User: The target is small ribosomal subunit protein bS6 from the Patescibacteria group: MRKYRLILVLKSDIKKEEKQKLLDDVKKWAGKISEEKVEEIGEKKFAYTIKHEKKGDYVMIRFSSERVEGDLEKRILMQNSVLRHLLIRD

The starting nanobody, numbered sequentially along its chain, is: DVQLQASGGGSVQAGGSLRLSCVASQNISRFDSIGWYRQVPGSQRERVALIFYELPVYAGSVEGRFTISRDNAKNSIYLQMNNLKPEDSAVYYCRANSGRDYWGQGTQVTVSS

Computed backbone of the complex, before any changes:
Amino acid sequence: MRKYRLILVLKSDIKKEEKQKLLDDVKKWAGKISEEKVEEIGEKKFAYTIKHEKKGDYVMIRFSSERVEGDLEKRILMQNSVLRHLLIRD
Amino acid sequence: DVQLQASGGGSVQAGGSLRLSCVASQNISRFDSIGWYRQVPGSQRERVALIFYELPVYAGSVEGRFTISRDNAKNSIYLQMNNLKPEDSAVYYCRANSGRDYWGQGTQVTVSS
């Protein structure tokens, strides 16, 4: 088992229901995971615009997995509500 | 091309402090991430601390002891390392990422007990 952190930078105007669905989907796309924990970091302004946005809503998902599904990041990149992401293996 | 110049390494007793600096040849605020890695001989480089789109991220082993900071006017990042331990001894590398990796030259940190 390896520990991961997935940081998502979301559009700050994302609706609560849309955000929750996205977070649920991301956990499913990661595959077999355990000990998942969602940390709401909050809104931050960017030094430069990202996809025409001047700020973003930062969320960190911590989880354990033996192997993260290979298409996780590809699926995240397809989401209009995700401005940027970073997957970290601890 | 981006050039990164790391400095500030040295020798210190356990419990001591050091401050690393990294100067970039370009505006650092446009990188997706910028930060520090370290490497002991025989091991892969490991992430120590980075700034990802305004969010500082730390390795668990250094959280609470190390602080990464950025000075955009000087195109520089810093790593304040407090309460240093012998296991922090390594070559420290500055890294910037903006679609591709840019690495600085390493700076040696040696912590003696």

Expert: Every structure and outcome here is computed, and none is measured.

User: Is S29I/R30S/L55F predicted to loosen the binder's hold on the target?

Expert: Yes, the predicted hold is looser, so the starting design remains the template. In its CDR1, Ser29 grazes the target's Ala47 and Tyr48, and Arg30 rests against Tyr48. Its CDR2 residue Leu55 sits among the target's Ile7, Ile41 and Tyr58. Phenylalanine may be too bulky there, but the mutant has no reliable pose and no substitution can be singled out.

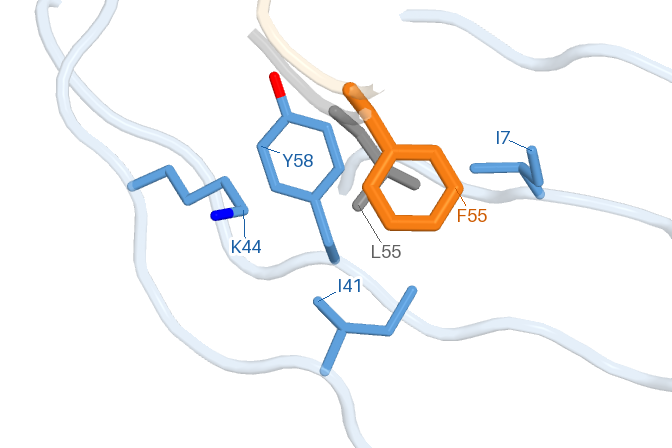
L55F beside target Ile7, Ile41 and Tyr58, with the old side chain gray, the new one orange and target residues blue. Here and below, any dashes link polar atoms that lie close in one sampled model; the text goes by what most predictions agree on, which may be fewer bonds.

User: Is Y53W/L55S predicted to strengthen or weaken binding?

Expert: It is predicted to weaken it greatly. The template's Tyr53, in CDR2, lies against the target's Ile50, Tyr58 and Arg84 and hydrogen-bonds to Arg84. Tryptophan lacks its hydroxyl, and serine lacks the hydrophobic bulk of Leu55. Either could matter, and the mutant cannot be placed with confidence.

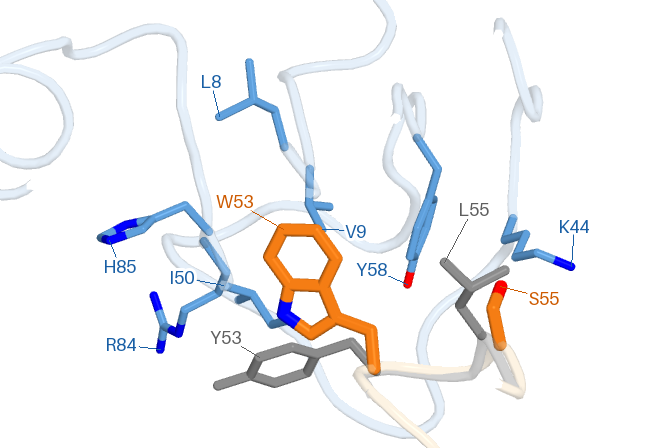
Y53W/L55S laid onto the template's pose, near target Ile50, Tyr58 and Arg84.

User: Is R30I/E54L expected to bind more tightly than the template?

Expert: No, predicted binding is weaker. The binder's Glu54 meets the target's Lys44 and hydrogen-bonds to the backbone of Ala47. Leucine cannot form a side-chain hydrogen bond, but Arg30 changes too, and without a dependable pose the cause stays open.

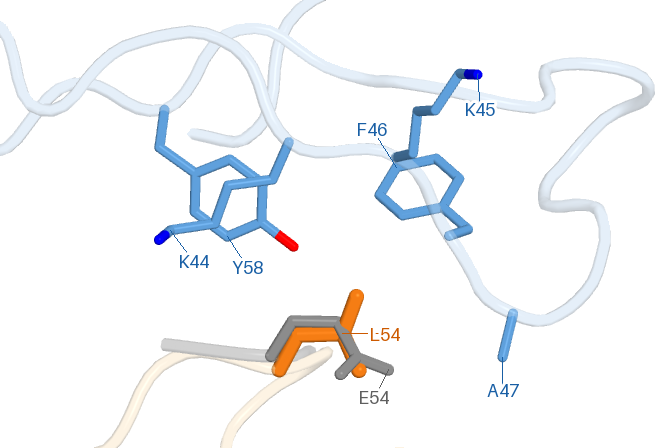
E54L near target Lys44, Phe46 and Ala47.

User: Does Y53A reduce the modelled hold?

Expert: No, the modelled hold is firmer, and this mutant becomes the template. Ala53 gives up the target's Ile50 and Arg84, but touches its Tyr58 and bonds to it through the backbone. The binder's Asp32 now forms a salt bridge with Arg84, and its Phe52 reaches the target's Val9. Removing the ring seems to let these other residues settle closer.

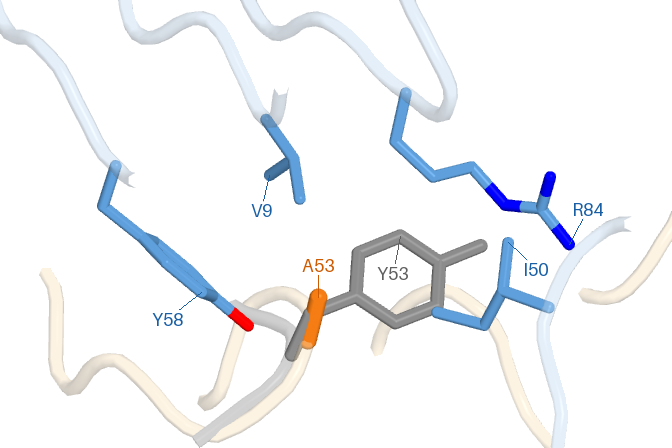
Y53A near target Ile50, Tyr58 and Arg84.

User: Does A53Y/E54G strengthen or weaken predicted binding?

Expert: It weakens predicted binding. Tyr53 regains the target's Ile50 and Arg84, but Gly54 loses the glutamate's contacts with Phe46 and the Ala47 backbone. The binder's Asp32 trades its salt bridge for a hydrogen bond to the target's Tyr48, from which Arg30 withdraws. The losses apparently outweigh the gains.

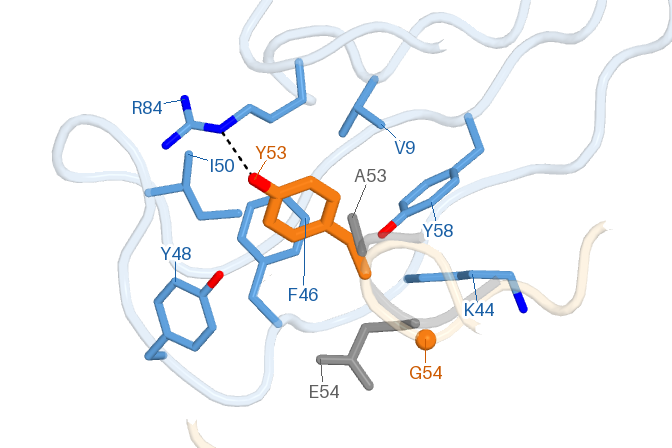
A53Y/E54G near target Phe46, Ile50, Tyr58 and Arg84.

User: Is R30L/A53Y/E54G predicted to bind more tightly than the template?

Expert: No, it is predicted to bind more weakly. Positions 53 and 54 behave as before, and the Asp32 salt bridge again disappears. The binder's Leu30 only brushes the target's Tyr48, while its Phe52 loses Val9. Leucine does not rescue the pair.

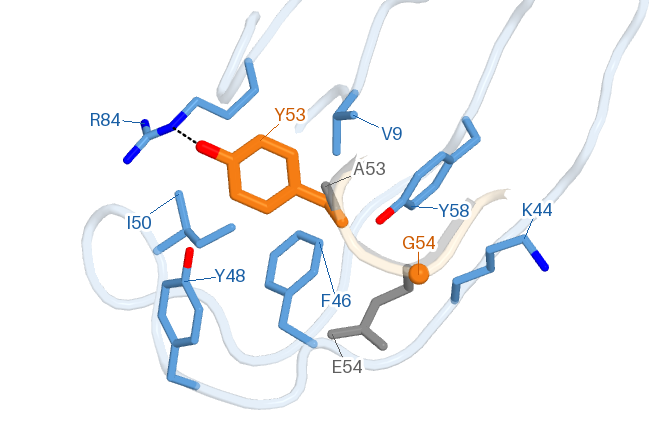
A53Y/E54G near target Val9, Tyr48, Tyr58 and Arg84.

User: Does A53S loosen the predicted hold?

Expert: No, the predicted hold is about the same, and the template keeps Ala53. Serine retains the backbone bond to the target's Tyr58 and adds a hydrogen bond to Arg84, but packs less against Tyr58. These changes may cancel.

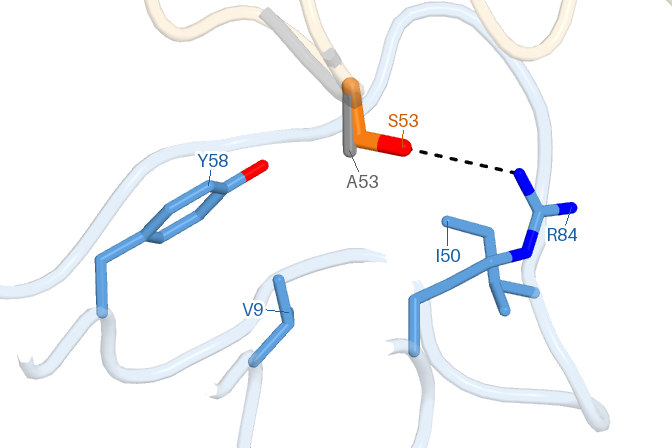
A53S near target Tyr58 and Arg84.

User: Is F52M expected to strengthen or weaken binding?

Expert: It is expected to weaken it sharply. The binder's Phe52, in CDR2, covers the target's Ile7, Val9, Arg84, His85 and Leu86. Methionine keeps the three aliphatic partners but loses Arg84 and His85. A broad, rigid ring probably spans this patch better than a flexible chain.

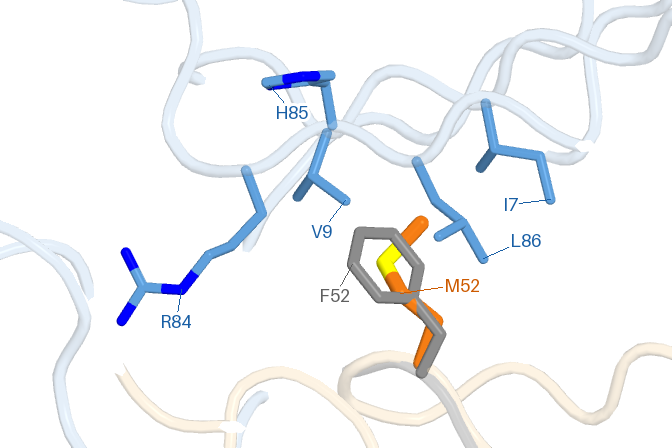
F52M among target Ile7, Val9, Arg84, His85 and Leu86.

User: Does S29D/F52W/A53Y bind more tightly than the template in the predictions?

Expert: Yes, predicted binding is tighter, and this is the new template. Trp52 covers the same five target residues as phenylalanine, Tyr53 returns to Ile50 and Arg84, and Asp29 only skims the Ala47 loop. The binder loses both the Asp32 salt bridge and the Glu54 bond to Ala47. The larger ring at 52 may fill its patch better, though no substitution is isolated.

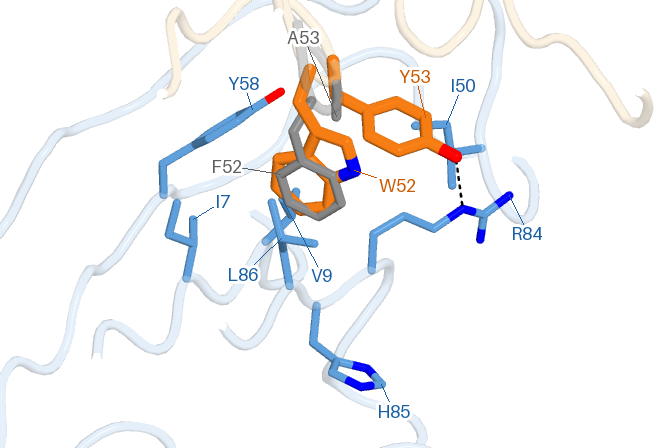
F52W/A53Y near target Val9, Ile50, Arg84 and Leu86.

User: Does E54G/V57I reduce the computed hold?

Expert: No, the computed hold is firmer, and both substitutions enter the template. The binder's Glu54 now makes only glancing contacts, so glycine sacrifices little. Ile57, in CDR2, keeps the target's Ile7 and Ile88 but loses Leu86, while the binder's Asp29 settles against Ala47. Isoleucine may fit better, or glycine may relax the loop; the contacts don't decide it.

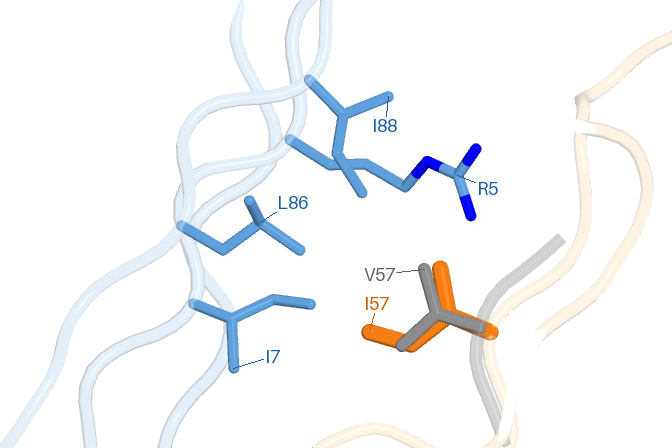
V57I near target Ile7, Leu86 and Ile88.

User: Is I57R/Y58F predicted to strengthen or weaken binding?

Expert: It is predicted to weaken it greatly, leaving no trustworthy pose. Arginine brings a charge to a position facing the target's hydrophobic Ile7 and Ile88. The binder's Tyr58 bonds to the target's Arg5 through its backbone, which phenylalanine could also do. Arg57 is therefore the likelier cause, though it is not tested alone.

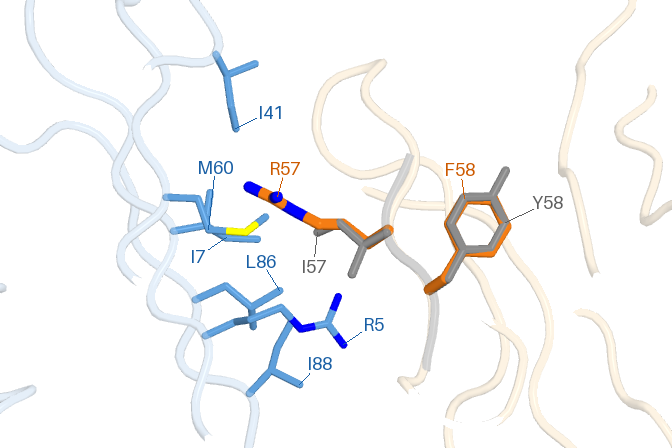
I57R/Y58F laid onto the template's pose, near target Arg5, Ile7 and Ile88.

User: Is Y53N/G54E expected to bind more tightly than the template?

Expert: No, predicted binding is much weaker. Asn53 hydrogen-bonds to the target's Tyr58 but abandons Ile50 and Arg84, and Glu54 adds only glancing contacts. The binder's Asp29 and Asp32 also let go of the target's Ala47 and Tyr48. Since alanine serves well at 53 beside Phe52, the value of the tyrosine ring seems to depend on its neighbours.

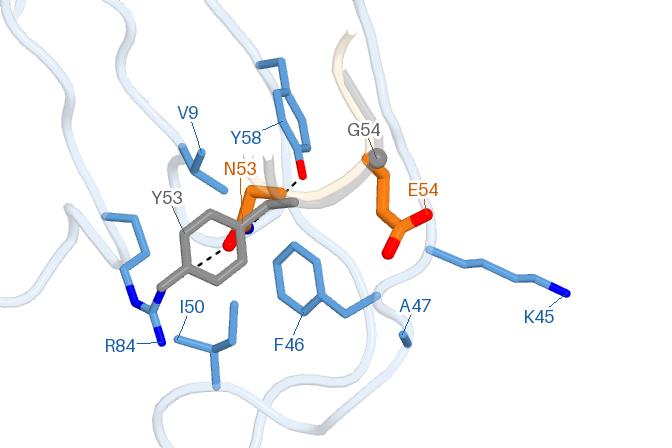
Y53N/G54E near target Ala47, Ile50, Tyr58 and Arg84.

User: Does D29A/Y53W loosen the predicted hold?

Expert: Yes, the predicted hold is reduced. Trp53 keeps the tyrosine's packing partners and adds the target's Tyr48, but loses the hydrogen bond to Arg84. The binder's Ala29 eases away from Ala47. The extra ring surface apparently does not compensate.

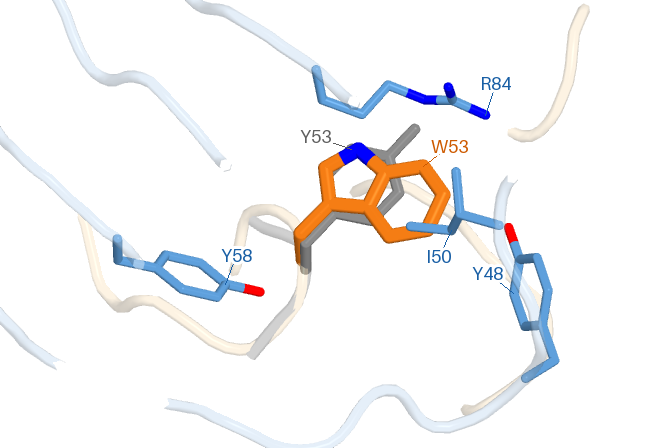
Y53W near target Tyr48, Ile50, Tyr58 and Arg84.

User: Does R30L strengthen or weaken modelled binding?

Expert: Neither; modelled binding stays about the same, and Arg30 stays. Both side chains only graze the target's Tyr48, so this position seems to contribute little in this template.

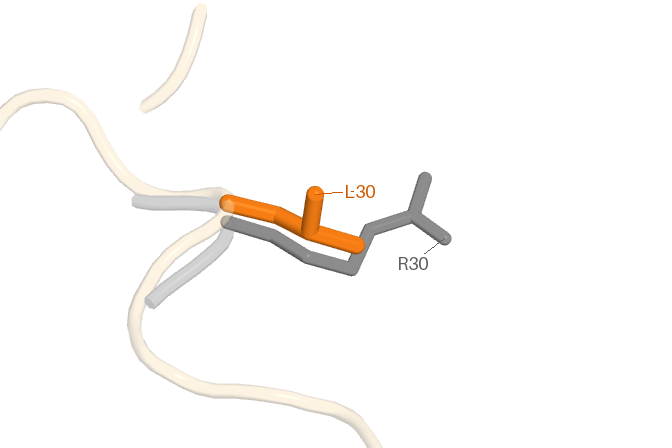
R30L, with no target residue close enough to be drawn.

User: Is D29E predicted to bind more tightly than the template?

Expert: No, predicted binding is essentially unchanged, and Asp29 stays. The longer glutamate keeps the charge but only brushes the target's Ala47 and Tyr48, suggesting that close contact with Ala47 is dispensable.

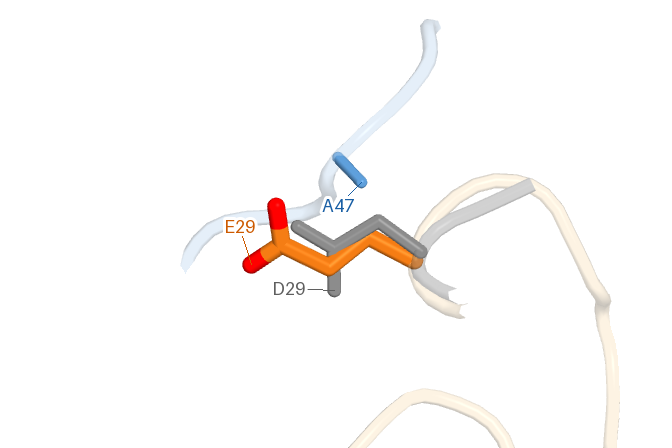
D29E near target Ala47.

User: Does L55S reduce the expected hold?

Expert: Yes, the expected hold falls sharply, and no convincing pose emerges. This substitution isolates the binder's Leu55. A small polar serine presumably cannot fill the hydrophobic space among the target's Ile7, Ile41 and Tyr58, which could also account for the Y53W/L55S result.

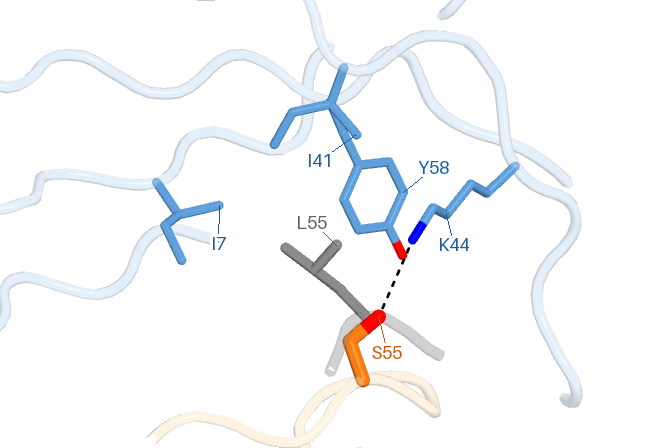
L55S near target Ile7, Ile41 and Tyr58.

User: Is W52F/Y53G/L55I predicted to strengthen or weaken binding?

Expert: It is predicted to weaken it greatly, with no reliable pose. The ring over the target's Val9 and Leu86 shrinks, the side chain facing Ile50 and Arg84 vanishes, and the one beside Ile41 branches differently. Their separate effects cannot be told apart.

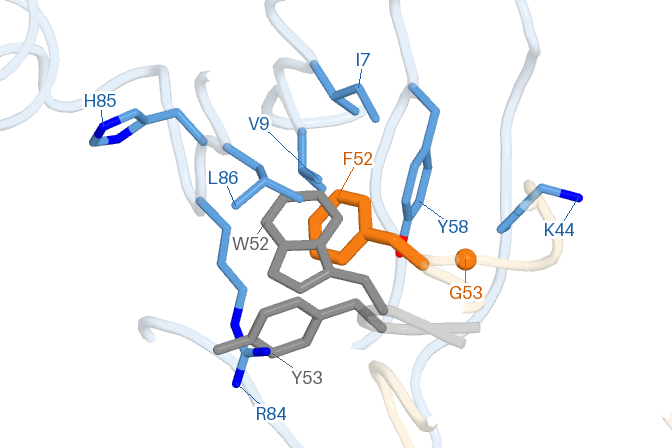
W52F/Y53G near target Val9, Tyr58, Arg84 and Leu86.

User: Is I28V/D29A expected to bind more tightly than the template?

Expert: No, predicted binding is about the same, so the template stands. Neither residue at 28 touches the target steadily. The binder's Ala29 loosens its contact with the target's Ala47, while its Arg30 gains a bond to that residue's backbone. This tolerance suggests that Trp53 is the main cost in D29A/Y53W.

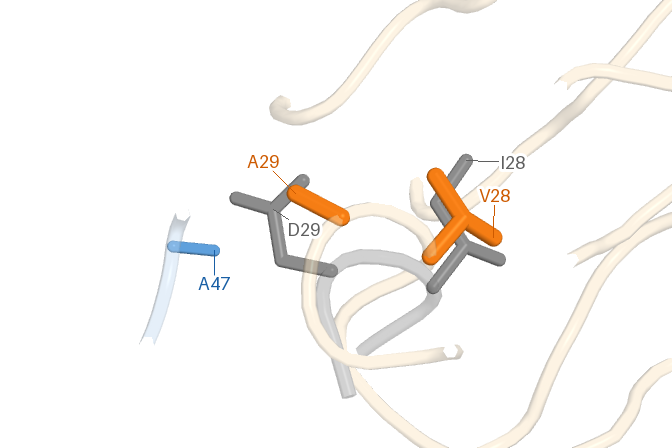
I28V/D29A near target Ala47.

User: Which design comes out best, and what does this target want?

Expert: The best carries S29D/F52W/E54G/V57I, with Tyr53 restored. It has a confidently modelled interface and is predicted to bind far better than the start: DVQLQASGGGSVQAGGSLRLSCVASQNIDRFDSIGWYRQVPGSQRERVALIWYGLPIYAGSVEGRFTISRDNAKNSIYLQMNNLKPEDSAVYYCRANSGRDYWGQGTQVTVSS

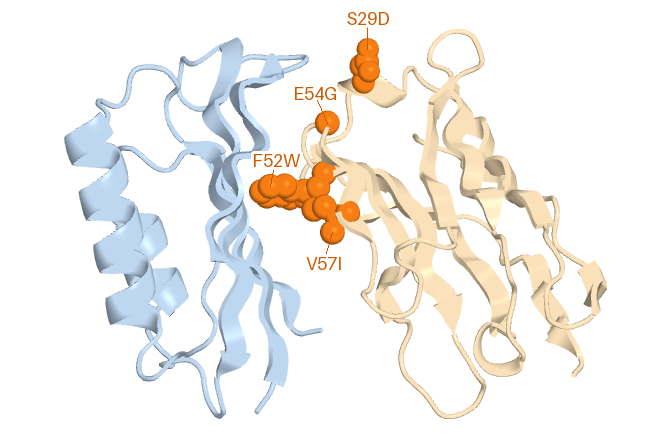
The final complex, with the target pale blue, the binder pale orange and side chains that differ from the start as orange spheres.

The predictions favor a largely hydrophobic CDR2 laid across the target's strands. They favor an aromatic ring at binder position 52 over the target's Ile7, Val9, Arg84, His85 and Leu86, with tryptophan in the best design. Leucine at 55 suits the target's Ile7, Ile41 and Tyr58, and a branched hydrophobic residue at 57 suits Ile7 and Ile88.

Binder position 53 depends on context: alanine or serine does well beside Phe52, while tyrosine, bonded to the target's Arg84, is the best tried beside Trp52. Glycine at 54 helps only as part of a pair with Ile57 in that later setting. The binder's Asp32 and the backbone of its Tyr58 add hydrogen bonds to the target's Tyr48 and Arg5, while binder positions 28 to 30 tolerate modest changes.

The predictions most clearly disfavor methionine at 52 and serine at 55. Less certainly, since other substitutions accompany them, they argue against arginine at 57, phenylalanine or isoleucine at 55, and asparagine, glycine or tryptophan at 53.